Side-chain chemistry of a minibinder against a helix-turn-helix protein

The target is a DNA-binding helix-turn-helix protein from Eubacteriales, and the chain shown may be one domain of it. The site lies mainly on its C-terminal helices and their adjoining loops. All structures and binding outcomes described here come from computational prediction, not from measurement.

Target sequence: MKIGVKIRQIRQHRHMTQRELGEKIGLGKNGANRIAQYEMGYRTPKRDQLNKIAHALNVPEEMLSLEAEETLQALIHNLLWLDQDDTTLIELSFRNKENCPRPYKQTQKGCVAIVIHDEAVQNFLTAWSTEKSLFEAGAITQEDYFEWKITMT

Starting binder sequence: ETFEERLQRILGISEAEVEAFLRVRREFKKLYQKQARGFKLTPEERREFRELTQAYLEFAELFKEQKREREREERER

Predicted starting complex, target first:
Amino acid sequence: MKIGVKIRQIRQHRHMTQRELGEKIGLGKNGANRIAQYEMGYRTPKRDQLNKIAHALNVPEEMLSLEAEETLQALIHNLLWLDQDDTTLIELSFRNKENCPRPYKQTQKGCVAIVIHDEAVQNFLTAWSTEKSLFEAGAITQEDYFEWKITMT
Amino acid sequence: ETFEERLQRILGISEAEVEAFLRVRREFKKLYQKQARGFKLTPEERREFRELTQAYLEFAELFKEQKREREREERER
């Protein structure tokens, strides 16, 4: 997801206008237009502006990182480098269709699960699995679940 | 309907259990954020973090059991 789309989603979640956000980060009377340019991708905010935006939106700065791309390819790349650094960290486990937690659209006989052998990651994934189950059961709304996700880091 | 009332209704748990879960949720968040930002947890904080994680897991099991019970009741209608 591009950085401008993230800013828009969080801003709209906070019920904040582009003008209000611009004023909060000190952009003056050009603020609404500058925020619109960031959100549409016509202008890329620098790290110091992203930090001001994150603070104004009441989310951790890490939620609006300039690092890279959040493509599935980038995820795989990062996993491979983590495995190179510690070959015991990541366990790959095949699960047949009976043991896959959700159906997939593909014709494969199952899926591959990833286990991360790090206590801090396991603690977070435990919390995340609980919150996601609450969302799937309808016990928390999509807005509640989004709020949890954007304020955890 | 409030957030707390929705949790109580959907999960079939008491007001006290909802309050306990929300406390676990808040305290877990504090410790996770501290650690994620690179600050070291004290030995007491690490113990608390493990306890909060265990409490999260216990709530997950409670919620799963409540879901099974509702599904059983629906099949018997």
């Amino acid at each position: 997801m591009k950085i401008g789309v993230k800013i828009r989603q969080i801003r709209q979640h906070r019920h904040m206008t582009q003008r209000e956000l611009g004023e909060k980060i000190g952009l003056g009377k050009n603020g609404a237009n500058r925020i619109a340019q960031y959100e549409m991708g016509y202008r890329t905010p620098k790290r110091d502006q992203l930090n001001k935006i994150a603070h104004a939106l009441n989310v951790p700065e890490e939620m609006l990182s300039l690092e890279a791309e959040e493509t599935l390819q980038a995820l795989i790349h990062n996993l491979l480098w983590l495995d190179q650094d510690d070959t015991t960290l990541i366990e790959l486990s095949f699960r047949n269709k009976e043991n896959c937690p959700r159906p997939y659209k593909q014709t494969q006989k199952g899926c591959v699960a990833i286990v991360i052998h790090d206590e801090a990651v396991q603690n977070f994934l435990t919390a995340w699995s609980t919150e996601k189950s609450l969302f799937e059961a309808g016990a928390i709304t999509q807005e509640d679940y989004f709020e949890w996700k954007i304020t955890m880091t | 309907e409030t957030f707390e009332e929705r949790l109580q209704r959907i999960l079939g748990i008491s007001e006290a259990e909802v309050e306990a879960f929300l406390r676990v949720r808040r305290e877990f968040k504090k410790l996770y954020q501290k650690q994620a930002r690179g600050f070291k947890l004290t030995p007491e904080e690490r113990r608390e973090f493990r306890e909060l994680t265990q409490a999260y897991l216990e709530f997950a099991e409670l919620f799963k059991e409540q879901k099974r019970e509702r599904e059983r009741e629906e099949r018997e209608r």

The binder has 77 residues, so every residue numbered above 100 belongs to the target; lower numbers are the binder's unless stated otherwise. Binder helix 1 lies along the loop around A139. Helix 2 runs from L134 past E131 to M152, and helix 3 follows the target helix bearing N123, T126 and T130. Each trial modifies the best design so far and is judged against it.

The first trial, F39->H + F49->L, ranks higher than the starting design. Loop position 39 has no stable target contact with either side chain. On helix 3, F49 rests against N123, whereas the smaller leucine only grazes it, and R6 gains contact with A139. These changes do not clearly explain the improvement, but a ring at 49 appears dispensable. Both substitutions are carried forward.

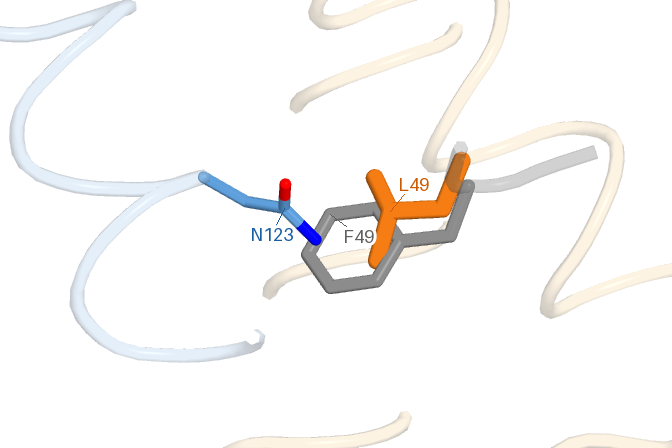
F49->L beside target N123, with the old side chain gray, the new one orange and target residues blue. In every panel, a dashed line is a polar contact in that particular model; the text counts only contacts that most of the models share.

With R6->Y + F21->L, the modelled interaction gets much weaker. Tyrosine preserves the arginine's hydrogen bond to the G138 backbone and its contact with A139. On helix 2, however, leucine scarcely reaches T130 and L134, which F21 covers, and F3 loses I140 and D144. Poorer coverage of this largely nonpolar patch is a plausible cause.

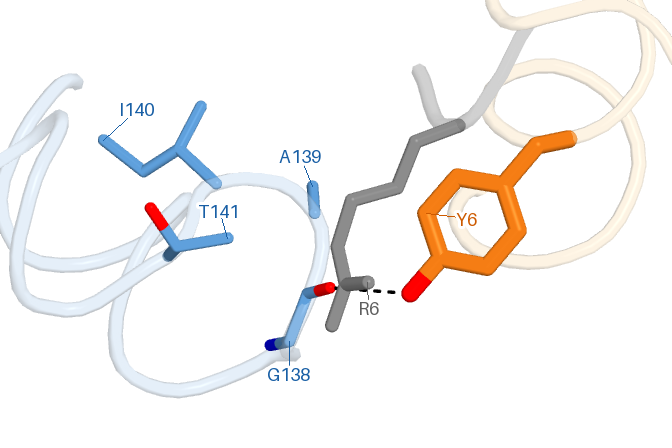
R6->Y with target G138, A139, I140 and T141.

L7->M + Y56->W ranks far lower, and the binder can no longer be placed reliably. L7 ordinarily meets A139, while Y56 lies over A127 and T130 and hydrogen-bonds to E131. Tryptophan is bulkier and lacks the hydroxyl, so it may fit poorly, although the methionine could also contribute.

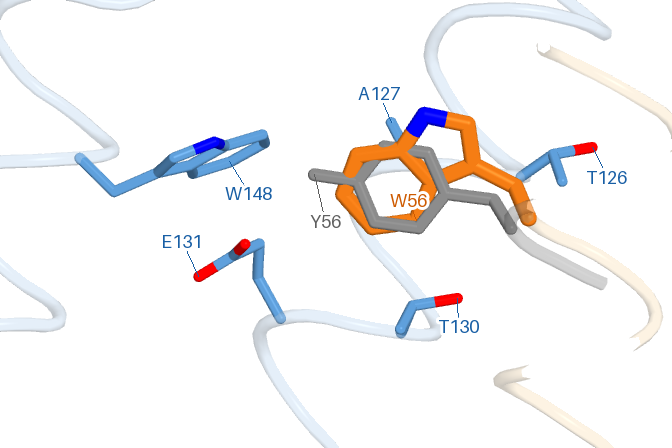
Y56->W with target T126, A127, T130, E131 and W148.

I10->K + Q33->Y + R37->H is expected to reduce affinity. Lysine retains A139 but loses the isoleucine's contact with G138. Tyrosine gives up the hydrogen bond from Q33 to the T151 backbone and only brushes M152, and K29 also loses its bond to T151. Position 37 is marginal before and after. Both ends of the interface seem to loosen.

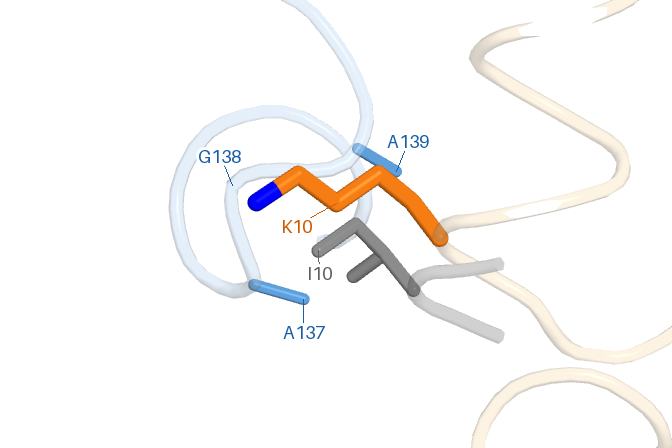
I10->K with target A137, G138 and A139.

The design also ranks lower after R6->E + Y32->R + R37->F. Glutamate cannot donate the hydrogen bond that R6 makes to the G138 backbone. R32 keeps the tyrosine's contacts with F124 and M152 and bonds to the M152 backbone, while F37 reaches the target's N58, V59, P60 and T151. These additions may be outweighed by losses along helix 1, or by the cost of placing a charge against F124.

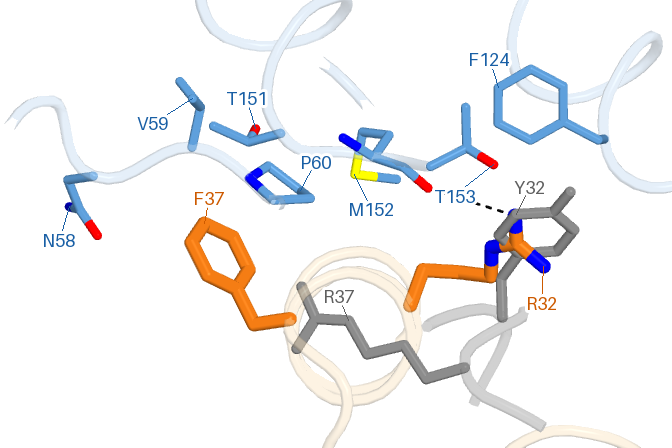
Y32->R + R37->F with target N58, V59, P60, F124, T151 and M152.

L7->Y + T53->H + Y56->N weakens the modelled interaction. Y7 still meets A139, and histidine trades the hydrogen bond of T53 with N123 for one with T126. The short N56 bonds to T130 but reaches neither A127 nor E131. New polar contacts here seem a poor exchange for the tyrosine's ring and reach.

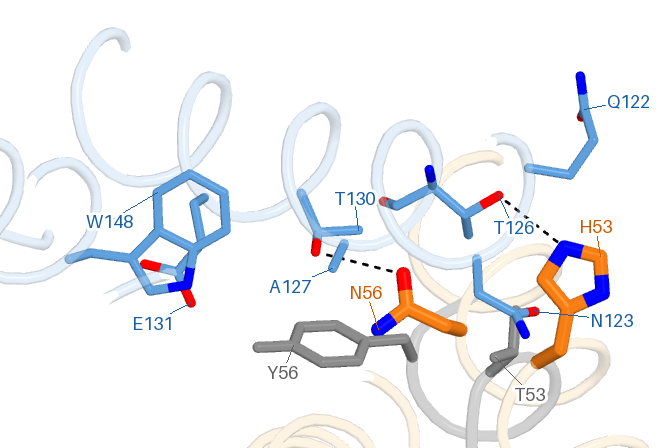
T53->H + Y56->N with target N123, T126, A127, T130 and E131.

A large drop in rank follows F21->T + T53->Y + Y56->L, with no dependable model of the complex. The rings that flank T130 are both removed, and a bulky one replaces the small threonine beside N123 and T126. Any of these changes could disrupt the fit against the target helix.

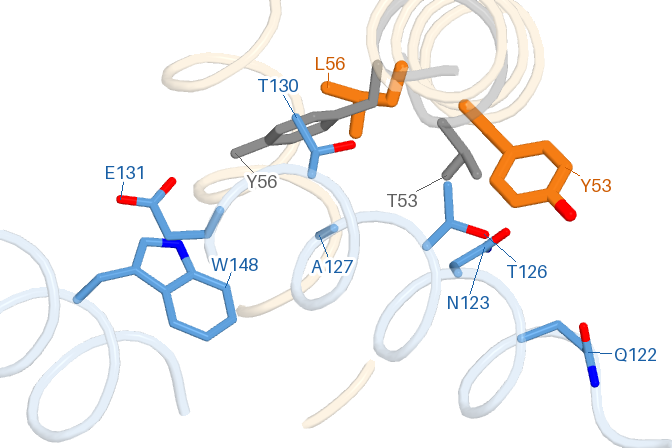
T53->Y + Y56->L with target N123, T126, A127, T130 and E131.

R6->E + L49->D + Y56->H likewise ranks far lower and leaves the binding mode uncertain. Histidine is aromatic but probably too short to reproduce the tyrosine's bond to E131. The added carboxylates may also be unwelcome on a site bearing E119, E131 and D144.

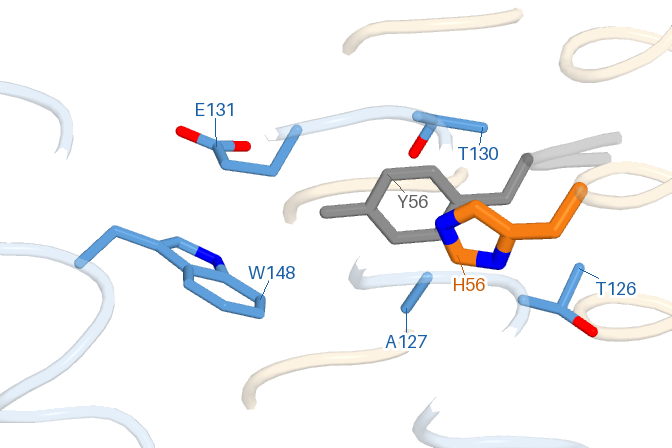
Y56->H with target T126, A127, T130, E131 and W148.

Y32->F + K67->H is expected to enhance affinity. F32 keeps the contacts with F124 and M152, shedding a hydroxyl that made no hydrogen bond to the target. A purely hydrophobic ring plausibly suits these nonpolar partners. Position 67 has no persistent contact in either form, and nearby F63 gains T130. Neither substitution can be credited alone, and the pair is kept.

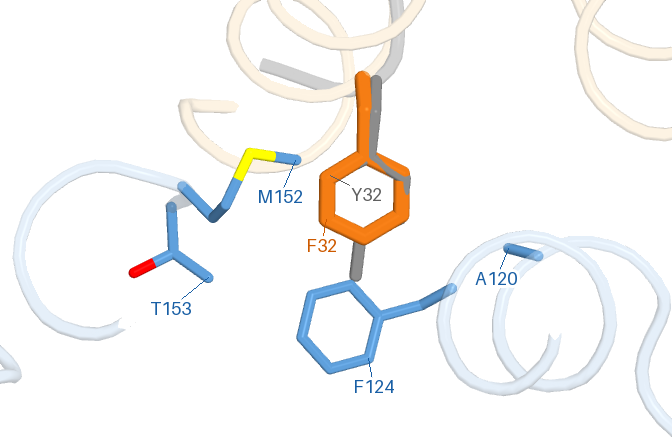
Y32->F with target A120, F124, M152 and T153.

F21->P + F32->P ranks far lower, and the prediction settles on no trustworthy arrangement. The rings facing L134 and the F124/M152 patch are gone. Proline also lacks the backbone NH needed for helical hydrogen bonding, so helix 2 itself is probably distorted.

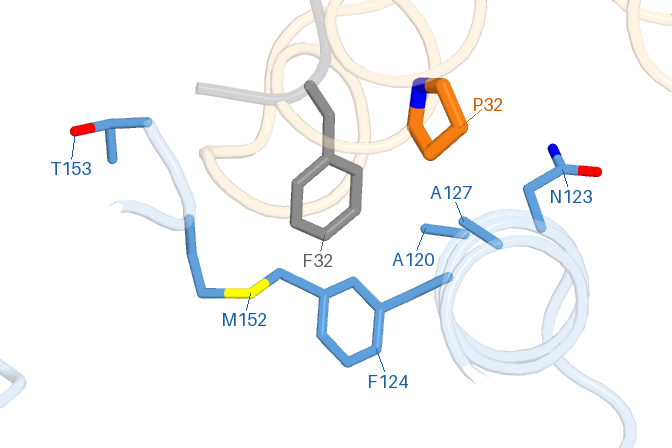
F32->P with target F124, A127 and M152.

For F28->V + Y56->I, the modelled interaction is much weaker. F28 spans N123, A127 and M152, whereas valine makes only glancing contact with the latter two. Isoleucine retains T130 but loses A127 and the bond to E131. These shorter, β-branched side chains probably leave the small A127 poorly covered from both helices.

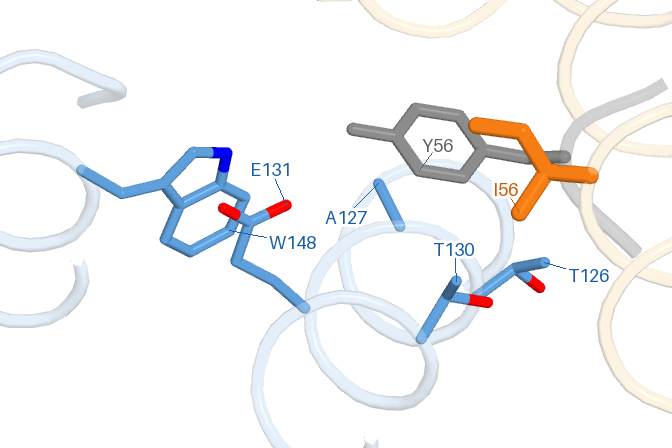
Y56->I with target T126, A127, T130, E131 and W148.

F28->Q + R37->K is expected to reduce affinity sharply, and no reliable placement emerges. In the best design so far, R37 bonds to the T153 backbone, which lysine may not reproduce. The likelier cause is the exchange of a central hydrophobic ring for a polar amide beside A127 and M152.

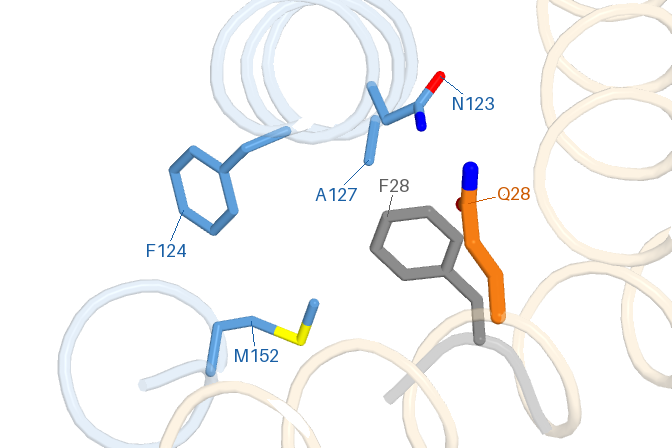
F28->Q with target N123, F124, A127 and M152.

With I10->K + L11->Q, the design ranks lower. K10 still meets G138 and A139, and Q11 still meets L134 and A139, although L7 loses A139. Since the partners hardly change, the cost may lie in holding charged and polar groups against a nonpolar surface.

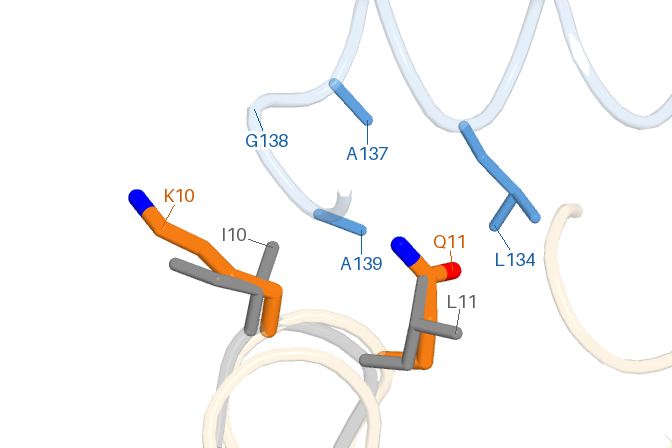
I10->K + L11->Q with target L134, A137, G138 and A139.

The modelled interaction weakens with I10->V + V24->I + Q33->L. Valine preserves the contacts with G138 and A139, and position 24 stays out of steady contact. Leucine touches M152 and T153 but cannot make the glutamine's bond to the T151 backbone, and R37 loses its bond to T153. This end of the site may need polar partners.

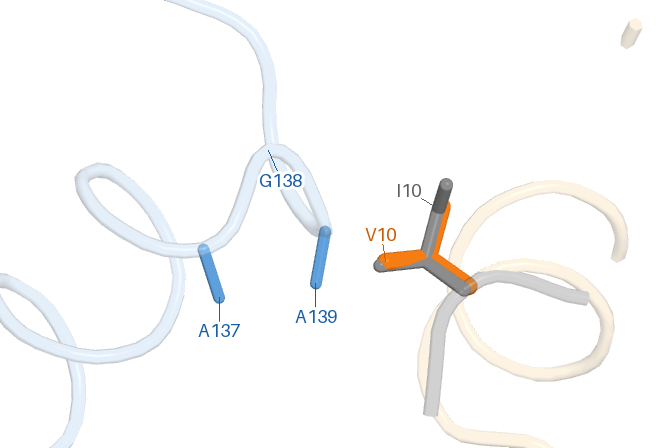
I10->V with target A137, G138 and A139.

F3->N + K29->Y ranks much lower, leaving the binder's position unresolved. F3 normally lies against I140 and D144, and K29 bonds to T151 while touching M152. Asparagine offers little hydrophobic surface and tyrosine is less adaptable than lysine, so either end of the interface could be at fault.

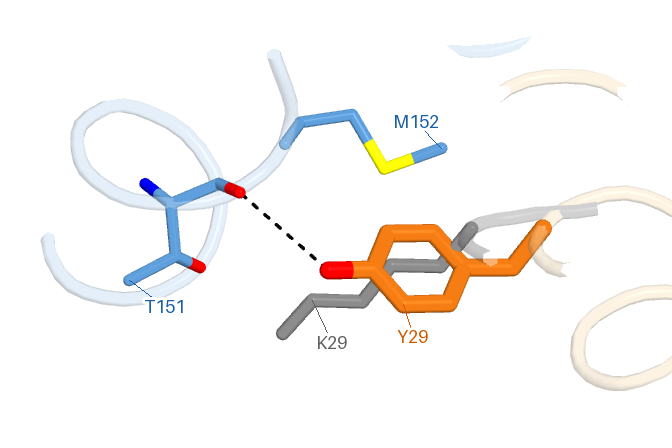
K29->Y with target T151 and M152.

A large loss of affinity is predicted for L11->M + F32->V. Methionine keeps the leucine's contacts with L134 and A139, but valine retains only M152 and loses F124. The L7 contact with A139 and the R37 bond to T153 also disappear. Loss of the ring against F124 is the most direct explanation, though it is not isolated.

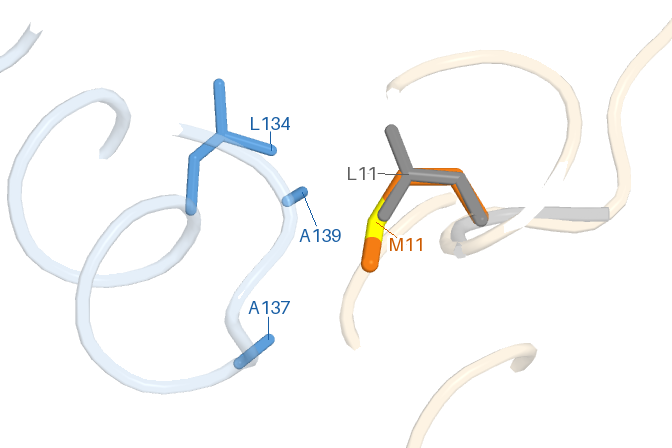
L11->M with target L134, A137 and A139.

K30->R + L57->G + A60->G strengthens the modelled interaction. Position 30 stays without a regular target contact. L57 only skims T126 and A60 rests on T130, and both glycines touch this helix lightly. Meanwhile F21 regains T130, and Y56 adds a hydrogen bond to W148 and a backbone-mediated one to T130, although K29 loses T151. Glycine usually destabilizes helices, but here the reduced bulk may let helix 3 settle closer. All three substitutions are retained.

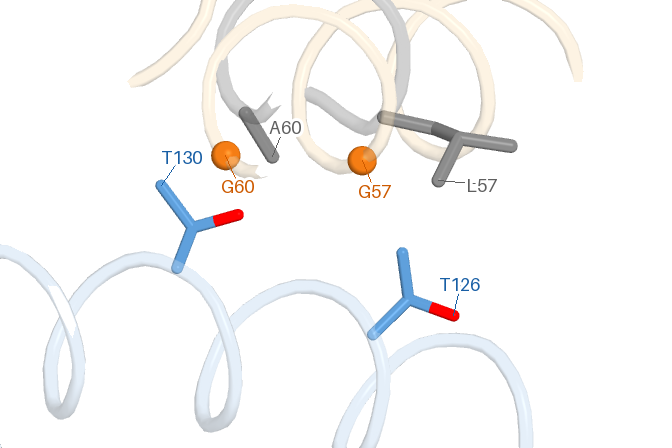
L57->G + A60->G with target T126 and T130.

F32->V + Q33->N + G60->R ranks far lower. Valine touches N123 and F124 this time, N33 bonds to the backbone of T153 instead of T151, and R60 bonds to S129 and T130. Yet F21 loses T130, F3 loses D144 and R6 loses its bond to G138. The long arginine and the missing ring at 32 may shift the binder, at a cost that the new bonds do not repay.

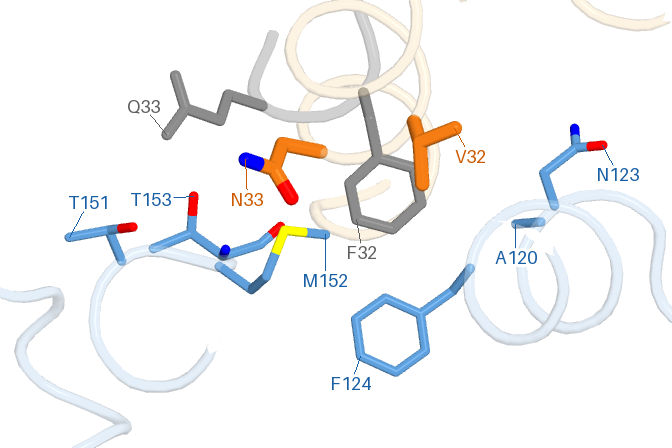
F32->V + Q33->N with target N123, F124, T151, M152 and T153.

R6->S + R37->L is expected to lower affinity. Serine loses the bond to the G138 backbone and hardly reaches A139, and F3 loses D144. Leucine gives up the faint contacts of R37 with T151 and T153. The result suggests that position 6 needs a long hydrogen-bond donor.

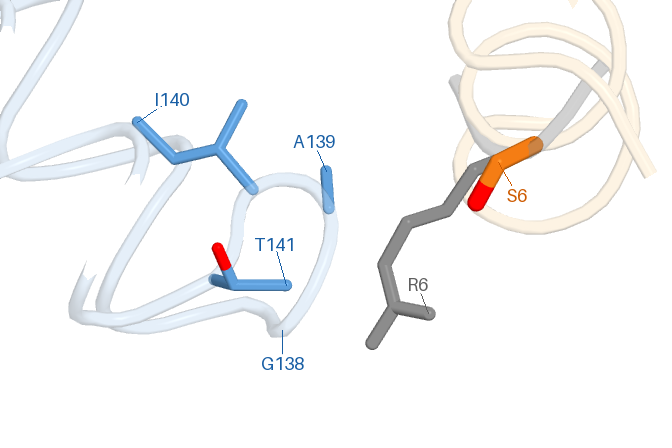
R6->S with target G138, A139, I140 and T141.

The best design overall combines F39->H + F49->L, Y32->F + K67->H and K30->R + L57->G + A60->G. It ranks far higher than the starting design, and its interface is predicted with confidence.

Final binder sequence: ETFEERLQRILGISEAEVEAFLRVRREFKRLFQKQARGHKLTPEERRELRELTQAYGEFGELFKEQHREREREERER

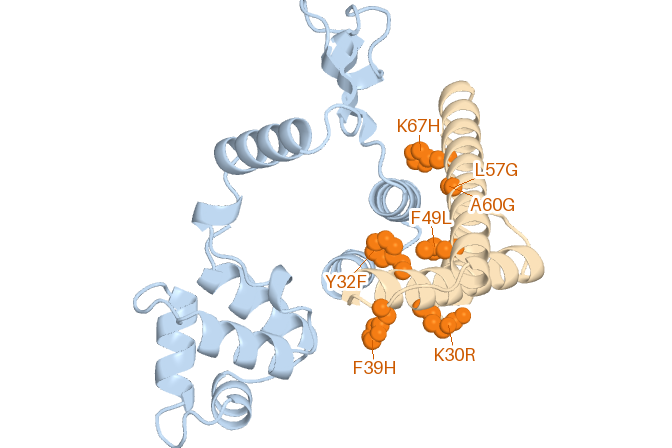
The final complex, with the target pale blue, the binder pale orange and side chains that differ from the start as orange spheres.

The predictions favor an aromatic core on this target: F21 against T130 and L134, F28 across N123, A127 and M152, F32 against F124, and Y56 over A127 and T130, hydrogen-bonding to E131 and W148. On helix 1, they favor hydrophobic side chains at 3, 7, 10 and 11 along L134 and the loop around A139. Around this core, the preferred design places donors at 6 and 33 for the G138 and T151 backbones, arginines at 25 and 50 for salt bridges with E131 and E119, and a small polar T53 beside N123. Minimal side chains appear to suit 57 and 60.

Because the substitutions were tested in groups, these preferences remain inferences. The predictions argue against shrinking the core rings, replacing Y56, putting polar groups at 10, 11 or 28, introducing proline into helix 2, or adding peripheral contacts at the expense of the central fit.